# Nanobody design against a bacterial DUF503 protein

A lone phenylalanine, flanked by an aspartate and a glutamate, marked the site on this target, a bacterial DUF503 domain-containing protein. Its strand lay beside a helix bearing both acidic and basic side chains. The binder was a nanobody (VHH), numbered sequentially here without an antibody scheme. All structures and effects below came from computer prediction, and none was measured.

Target sequence: MTAVGLLTVDLQIPGSRSLKSKRKVVKSIVARLRQRFNVAVAEVDYLDKWQRCLIGVSAVSNDARHVDSQLRKALDSIEGMGLAVILDFEIEIL

Starting nanobody: EVQLVESGGGLVQAGESLRLSCAASGSLSNYKTLGWYRQPPGKQREGVAAITRDGVIYYAESVKGRFAISKANAKNTVYLQMNSLRPEDTAVYYCKVNIDYYGYWGQGTQVTVSS

Predicted starting complex, target first:
């Protein structure tokens, strides 16, 4: 049976004073998540904000517990990078 | 499992103040983020203020300088002080707490600001 999950993470990027500097941070976060986890990841909102982004992360597997575990690890990885401040997040298993 | 109950909403006139409270049924000692959201009539829910576990405070630009978020750990309660209220602040206000990997939402409290 197919299991799908979605993590959304609302991030503040302190000290960013341009879209270019924000995008550099976002690209780093996205690349590190893709490298470490079998997930789809993208910036999905606040694209025009210098210090804000919403990142979406999705995982698929035949096991909902595995999906949940991967999204939890992805969230922990974002926090551990120290590149942005997590303002809010949500994990939903679909 | 944590239940959240908001209180302090009501009808006020523009320029007045309200203080919202959000009481948690369990300990908030393990929270990752605490926040207030609002849903204006006919609009999407939007973030108003947040406190991270490291003490970083965020405000939406529309409320910065007028609203203040705080918490009282001994009482397991989060507050939103709302000053200089405007009709556009009219909304249902929700608190949200992220503990471990999941969020918990209150049922909301109505704030109505008349001109």
């Amino acid at each position: 049976m197919t299991a799908v999950g979605l993590l959304t993470v609302d991030l503040q990027i302190p000290g960013s004073r341009s879209l270019k500097s924000k995008r550099k941070v976002v690209k780093s976060i996205v690349a590190r998540l893709r490298q470490r986890f079998n997930v789809a990841v993208a910036e999905v909102d606040y694209l025009d904000k210098w210090q804000r982004c919403l990142i979406g992360v999705s995982a698929v597997s035949n096991d909902a517990r595995h999906v949940d575990s991967q999204l939890r690890k992805a969230l922990d990885s974002i926090e551990g990078m120290g590149l942005a401040v997590i303002l809010d997040f949500e994990i939903e298993i679909l | 499992e944590v239940q959240l109950v908001e209180s302090g909403g009501g009808l006020v006139q523009a320029g007045e103040s309200l203080r919202l409270s959000c009481a948690a049924s369990g300990s908030l000692s393990n929270y990752k983020t605490l926040g207030w959201y609002r849903q204006p009539p006919g609009k999407q829910r939007e973030g108003v203020a947040a406190i991270t576990r490291d003490g970083v405070i965020y405000y939406a630009e529309s409320v910065k300088g007028r609203f203040a978020i705080s918490k009282a750990n001994a009482k397991n309660t989060v507050y939103l002080q709302m000053n200089s209220l405007r009709p556009e602040d009219t909304a249902v206000y929700y608190c949200k707490v992220n503990i471990d990997y999941y969020g918990y939402w209150g049922q909301g409290t109505q704030v109505t600001v008349s001109s």

In the starting model, the nanobody's CDR3 reached from target D88, F89 and E90 on the strand to R72, L75 and D76 on the helix. CDR1 and CDR2 covered target R52, V85 and L87 and paired with helical D76 and E79, while framework Y37 hydrogen-bonded to target D88. Each round made replacements in the best nanobody so far, called the working design, and was compared with it.

## Round 1: Y58->F and G103->E

Binder Y58 in CDR2 hydrogen-bonded to target R52 and lay against R52 and L87, while G103 in CDR3 had no consistent contact. The predicted effect of replacing both was strongly negative. No reliable binding pose emerged, and the starting design stayed. Glutamate may have been repelled by the acidic strand, but its effect could not be separated from the loss of the tyrosine hydroxyl.

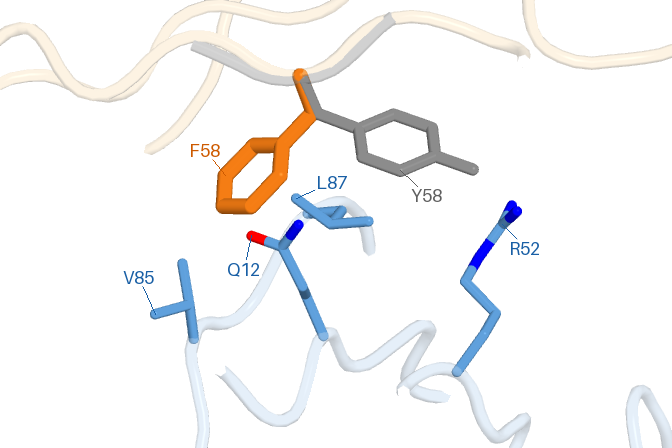
Y58->F laid onto the earlier pose near target R52 and L87, with the old side chain gray, the new one orange and target residues blue. Here and below, any dashes link polar atoms that lie close in one sampled model; the text goes by what most predictions agree on, which may be fewer bonds.

## Round 2: N98->F and G103->E

The same glutamate was paired with a replacement of CDR3 N98, which hydrogen-bonded to target D88 and touched F89. This variant came out far behind in the prediction, with no dependable pose. Phenylalanine could not supply the amide's hydrogen bond, although the glutamate was again a suspect.

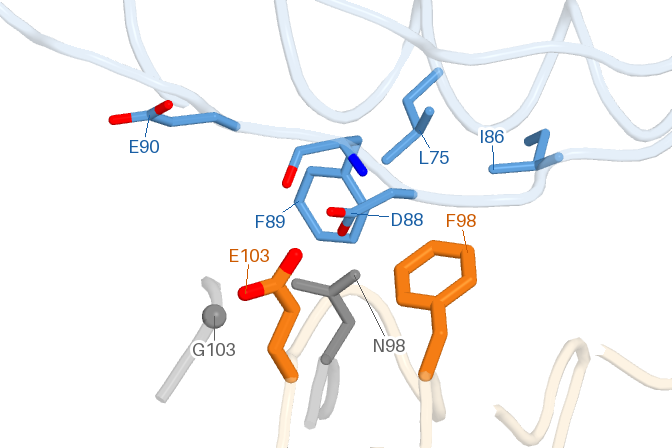
N98->F and G103->E with target D88, F89 and E90.

## Round 3: T33->Y and K96->R

T33 in CDR1 rested on target L87. K96 in CDR3 lay against target D88, formed salt bridges with D88 and E90, and hydrogen-bonded to the F89 backbone. The pair had a large negative predicted effect and was dropped. Yet R96 kept the lysine's contacts, and Y33 touched both L87 and D88. The contacts did not explain the loss, though either larger side chain may have crowded the strand.

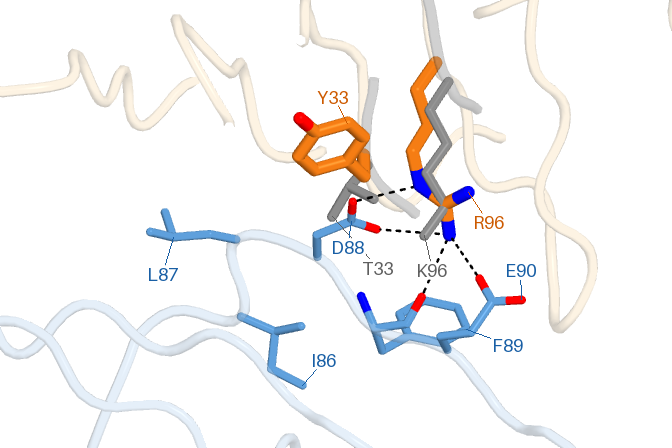
K96->R and T33->Y with target L87, D88, F89 and E90.

## Round 4: T33->F and Y58->W

Binder T33 and Y58, both in contact with target L87, received larger side chains. The variant came out behind in the prediction. F33 reached L87 and D88, W58 covered R52 and L87 without the hydrogen bond to R52, and binder N98 gained a bond to the F89 backbone. A ring at position 33 had now appeared in two setbacks, hinting at limited room there.

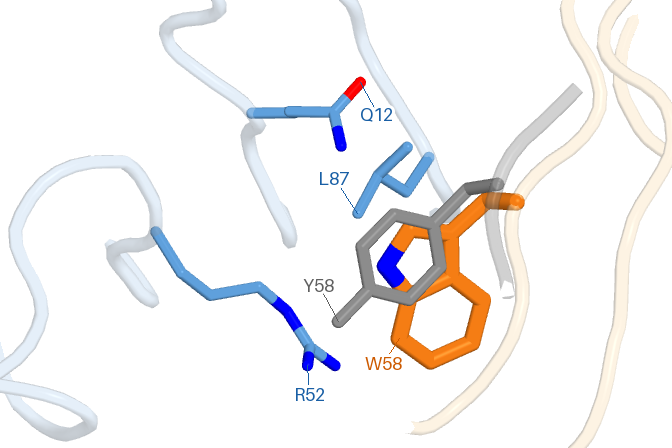
Y58->W with target Q12, R52 and L87.

## Round 5: R53->K and Y58->W

The tryptophan was tried again, alongside a replacement of CDR2 R53, the salt-bridge partner of target E79. The predicted effect was positive, and this became the working design.

K53 kept the salt bridge and also nestled against E79, while W58 spread across target Q12, R52 and L87. Binder N98 again bonded to the F89 backbone, and binder V56 lost touch with V85. The broad indole plausibly suited the leucine and the flat face of the arginine, though neither replacement was tested alone.

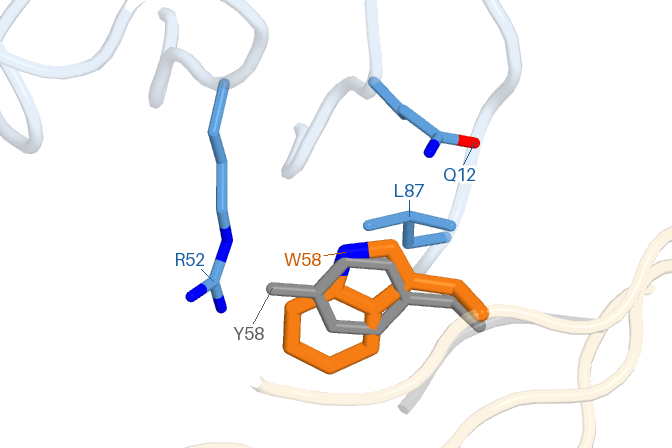
Y58->W beside target Q12, R52 and L87.

## Round 6: T33->S and K53->M

Binder T33 now touched target I86 and L87, and K53 paired with E79. With both replaced, the design came out behind in the prediction. S33 traded its packing for a hydrogen bond to the L87 backbone, M53 had no lasting contact, and binder N98 lost its bond to the F89 backbone. Removing either the methyl group or the positive charge could have been responsible.

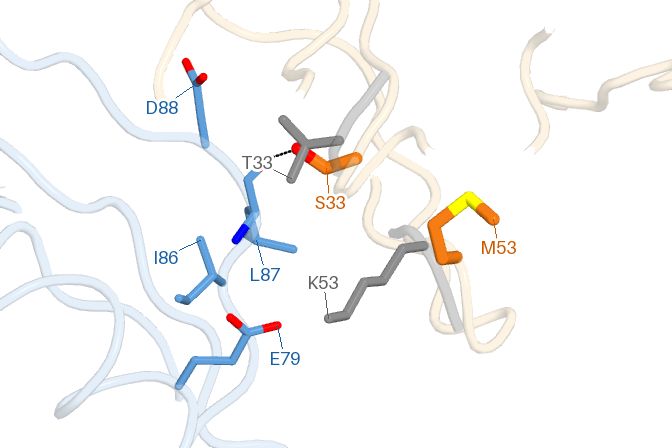
T33->S and K53->M with target E79, I86 and L87.

## Round 7: N98->R and Y102->I

In CDR3, N98 hydrogen-bonded to target D88 and the F89 backbone, and Y102 to target R72. The predicted effect was heavily negative, and the model could not place the nanobody with confidence. Arginine complemented D88 in charge but may have been too long for the asparagine's position, and isoleucine had no side-chain partner to offer R72.

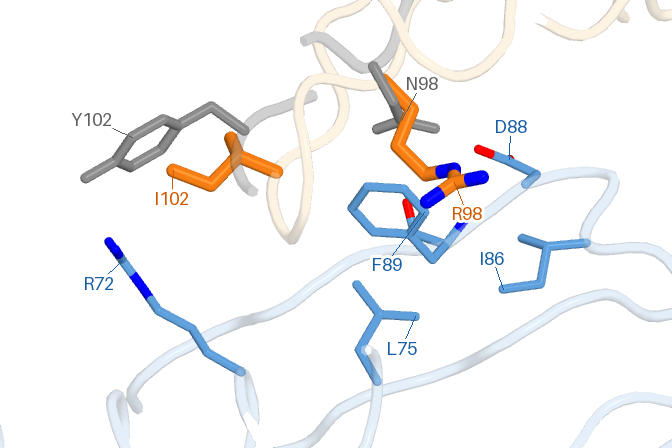
N98->R and Y102->I laid onto the earlier pose, with target R72, D88 and F89.

## Round 8: K32->R

In the working design, CDR1 K32 leaned on target F89 but lacked the salt bridges seen at the start. Arginine came out ahead in the prediction and was carried forward. It kept F89, touched target L75 and formed salt bridges with D76 and E79. Its wide guanidinium group probably spanned the helix's carboxylates more easily than lysine's single amine.

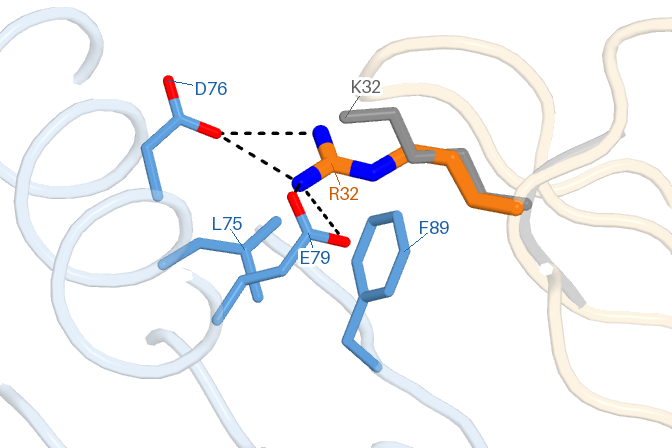
K32->R with target L75, D76, E79 and F89.

## Round 9: K96->W

Binder K96 held target D88 through packing and a salt bridge, and bonded to the F89 backbone. Tryptophan fell far behind in the prediction and gave no trustworthy pose. A bulky neutral ring probably fitted this acidic spot poorly. Arginine had also been part of a large loss, so size may have mattered as well as charge.

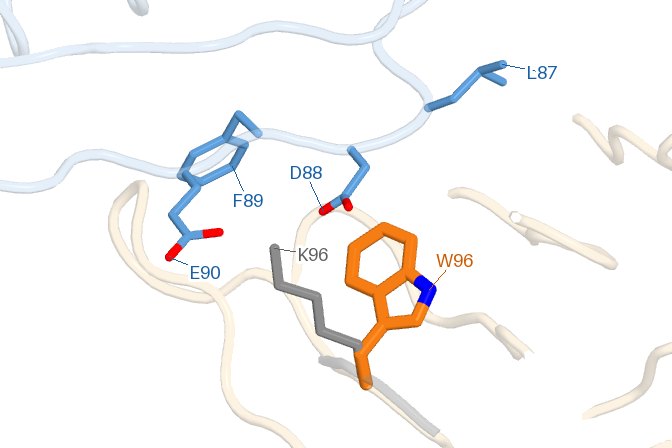
K96->W laid onto the earlier pose, with target D88, F89 and E90.

## Round 10: A50->S and N98->W

A50 in CDR2 only grazed target L87, whereas N98 engaged both D88 and F89. A large negative effect was predicted, with the pose left uncertain. The tryptophan seemed the likelier cause, since it put a large ring where a compact amide had bonded to the strand, but the serine was not ruled out.

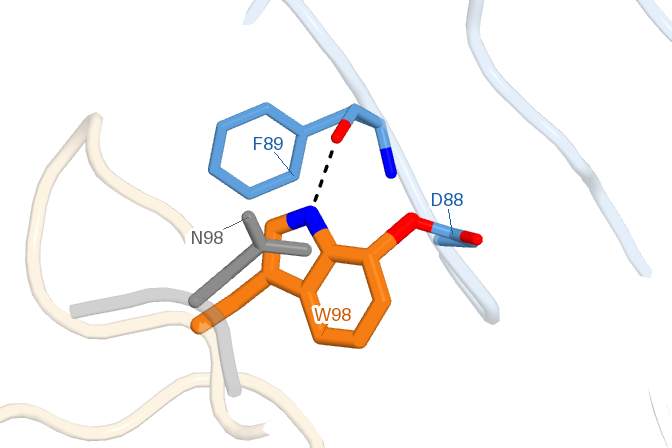
N98->W with target D88 and F89.

## Round 11: N98->E and Y101->M

Binder N98 was replaced together with CDR3 Y101, which lay against target R72, L75, D76 and I91 and hydrogen-bonded to D76. The variant came out far behind in the prediction and had no convincing pose. Glutamate would have brought like charge to D88, and methionine lacked the tyrosine's ring and hydroxyl. Every replacement of N98 had now accompanied a lost pose, though always with a second change.

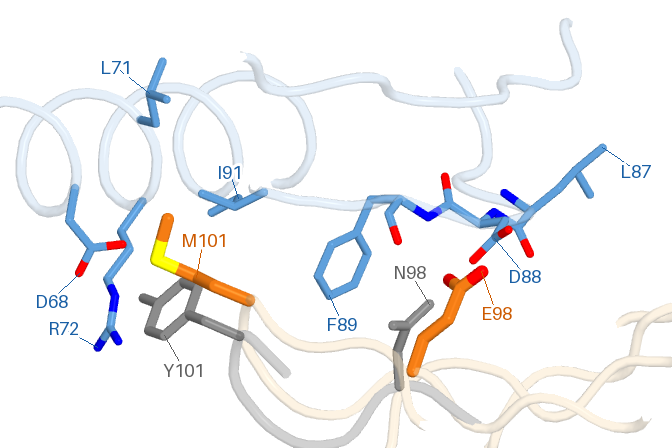
Y101->M and N98->E laid onto the earlier pose, with target R72, D88, F89 and I91.

## Round 12: T52->M and W58->F

In the binder's CDR2, T52 touched target V85, and W58 covered target Q12, R52 and L87. The predicted effect was negative, so both were retained. F58 kept the same partners and M52 added L87, but binder T33 slipped off I86 and D88, and K53 no longer lay against E79. The longer methionine may have displaced its neighbors, or the smaller ring may have covered the patch less fully.

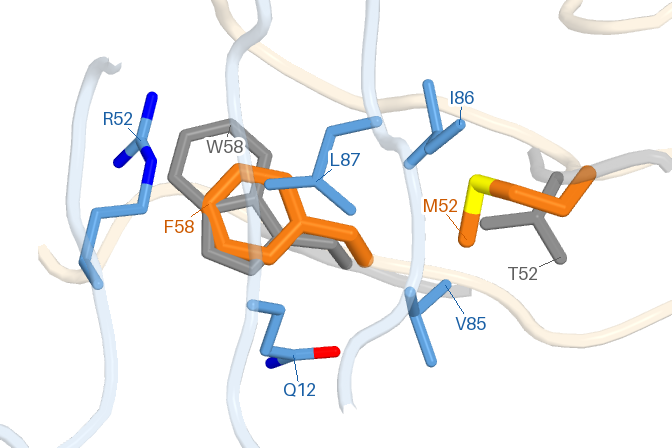
W58->F and T52->M with target Q12, R52, V85 and L87.

## Round 13: S29->A

S29 in CDR1 made no regular contact with the target. Alanine came out about level in the prediction, and the working design was unchanged. It made no regular contact either, suggesting that this position lay outside the interface.

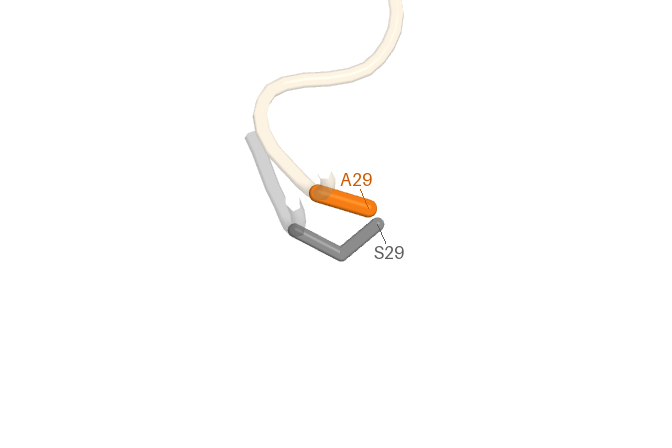
S29->A, with no target residue near enough to draw.

## Round 14: T33->V and G103->S

Binder T33 sat against target I86, L87 and D88, while G103 still had no stable partner. This pair came out ahead in the prediction and entered the working design.

V33 rested on I86 and L87, and S103 hydrogen-bonded to the F89 backbone. Binder V56 took over from T52 on target V85, while R32 left L75 and K53 lost its packing on E79. Valine offered threonine's shape with a wholly nonpolar surface, and serine added a polar link without charge. Either or both could have produced the gain.

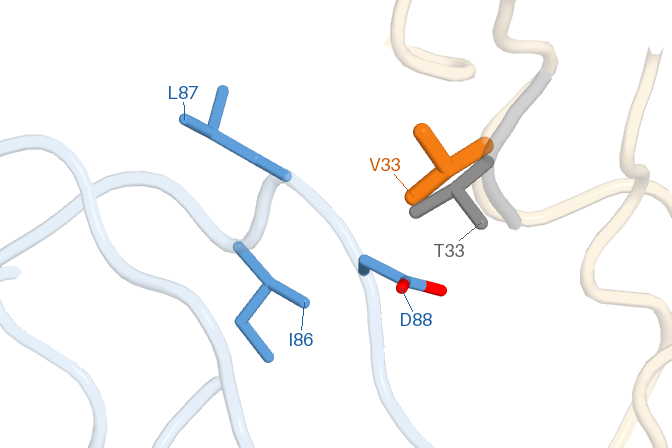
T33->V with target I86, L87 and D88.

## Round 15: Y101->W

Binder Y101 contacted target R72, L75, D76 and I91, with a hydrogen bond to D76. For tryptophan the predicted effect was negative, and tyrosine stayed. W101 kept R72 and D76, including the hydrogen bond, but lost L75 and I91. The larger ring apparently could not settle against those nonpolar residues.

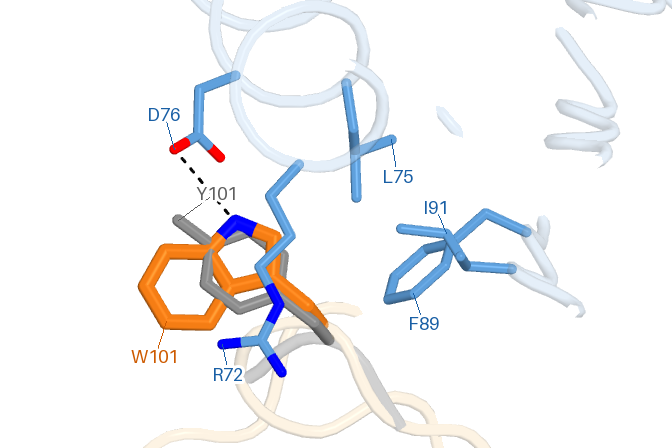
Y101->W with target R72, L75, D76 and I91.

## Round 16: W58->M

Binder W58 lay across target Q12, R52 and L87. Methionine came out behind in the prediction and was not kept. It still reached Q12 and L87 but no longer R52, which suggested that a broad ring against the arginine was useful.

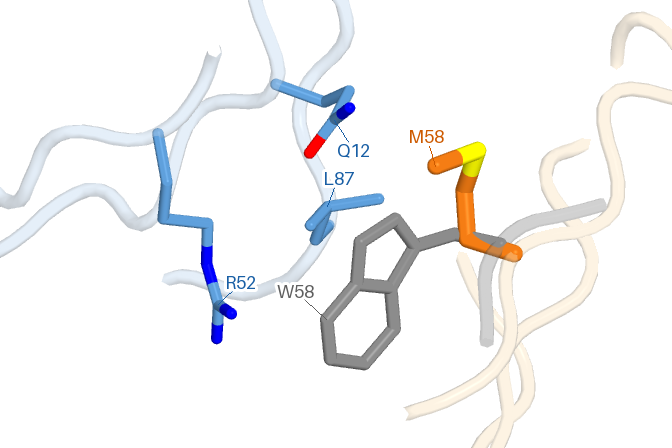
W58->M with target Q12, R52 and L87.

## Round 17: Y101->K and Y102->F

Binder Y101 joined the target's helix to strand residue I91, and Y102 hydrogen-bonded to R72. Replacing both had a strongly negative predicted effect. K101 formed a salt bridge with D76 and met R72 through packing and a backbone hydrogen bond, but lost L75 and I91. F102 touched R72 without a hydrogen bond. Elsewhere, binder K96 regained a bond to the F89 backbone and W58 lost Q12. The new polar contacts apparently did not make up for what the tyrosines had provided.

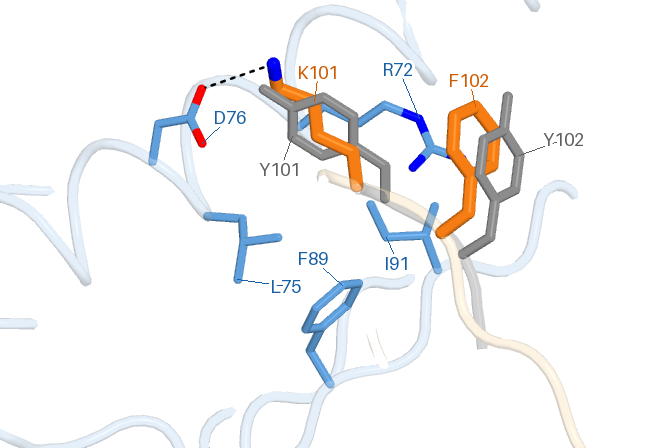
Y101->K and Y102->F with target R72, L75, D76 and I91.

## The final design

The best design was that of round 14, carrying K32->R, T33->V, R53->K, Y58->W and G103->S. It came out far ahead of the start in the prediction, with a confidently modelled interface.

Final nanobody: EVQLVESGGGLVQAGESLRLSCAASGSLSNYRVLGWYRQPPGKQREGVAAITKDGVIWYAESVKGRFAISKANAKNTVYLQMNSLRPEDTAVYYCKVNIDYYSYWGQGTQVTVSS

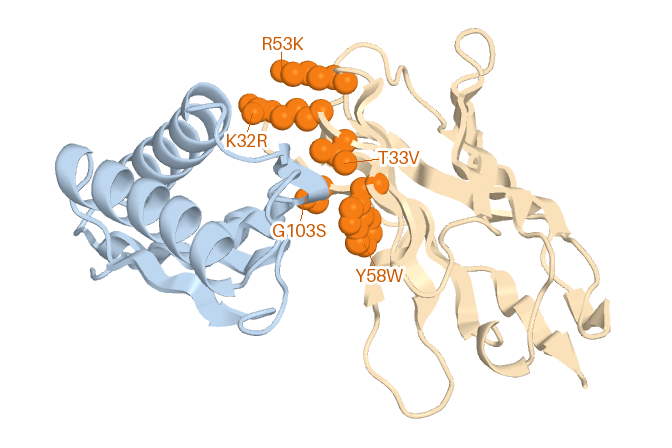
The whole final complex, with the target pale blue, the binder pale orange and side chains that differ from the start as orange spheres.

## What the target wanted from a binder

Along the target's D88, F89 and E90, the predictions favored charged and polar partners: binder K96 for the carboxylates, Y37 and N98 for D88, and N98 and S103 for the F89 backbone. At the helix they favored positive charge, with R32 spanning D76 and E79 and K53 also meeting E79. Binder Y101 combined a hydrogen bond to D76 with packing on L75 and I91, and Y102 bonded to R72.

Over target V85, I86 and L87, the preferred design used small nonpolar side chains, V33 and V56, with the broad ring of W58 extending from L87 to Q12 and R52.

The predictions argued against tryptophan at binder positions 96 and 101 and methionine at 58. On the less certain evidence of paired replacements, they also disfavored rings at 33, loss of charge at 53, glutamate at 103, and disturbing N98 or Y102.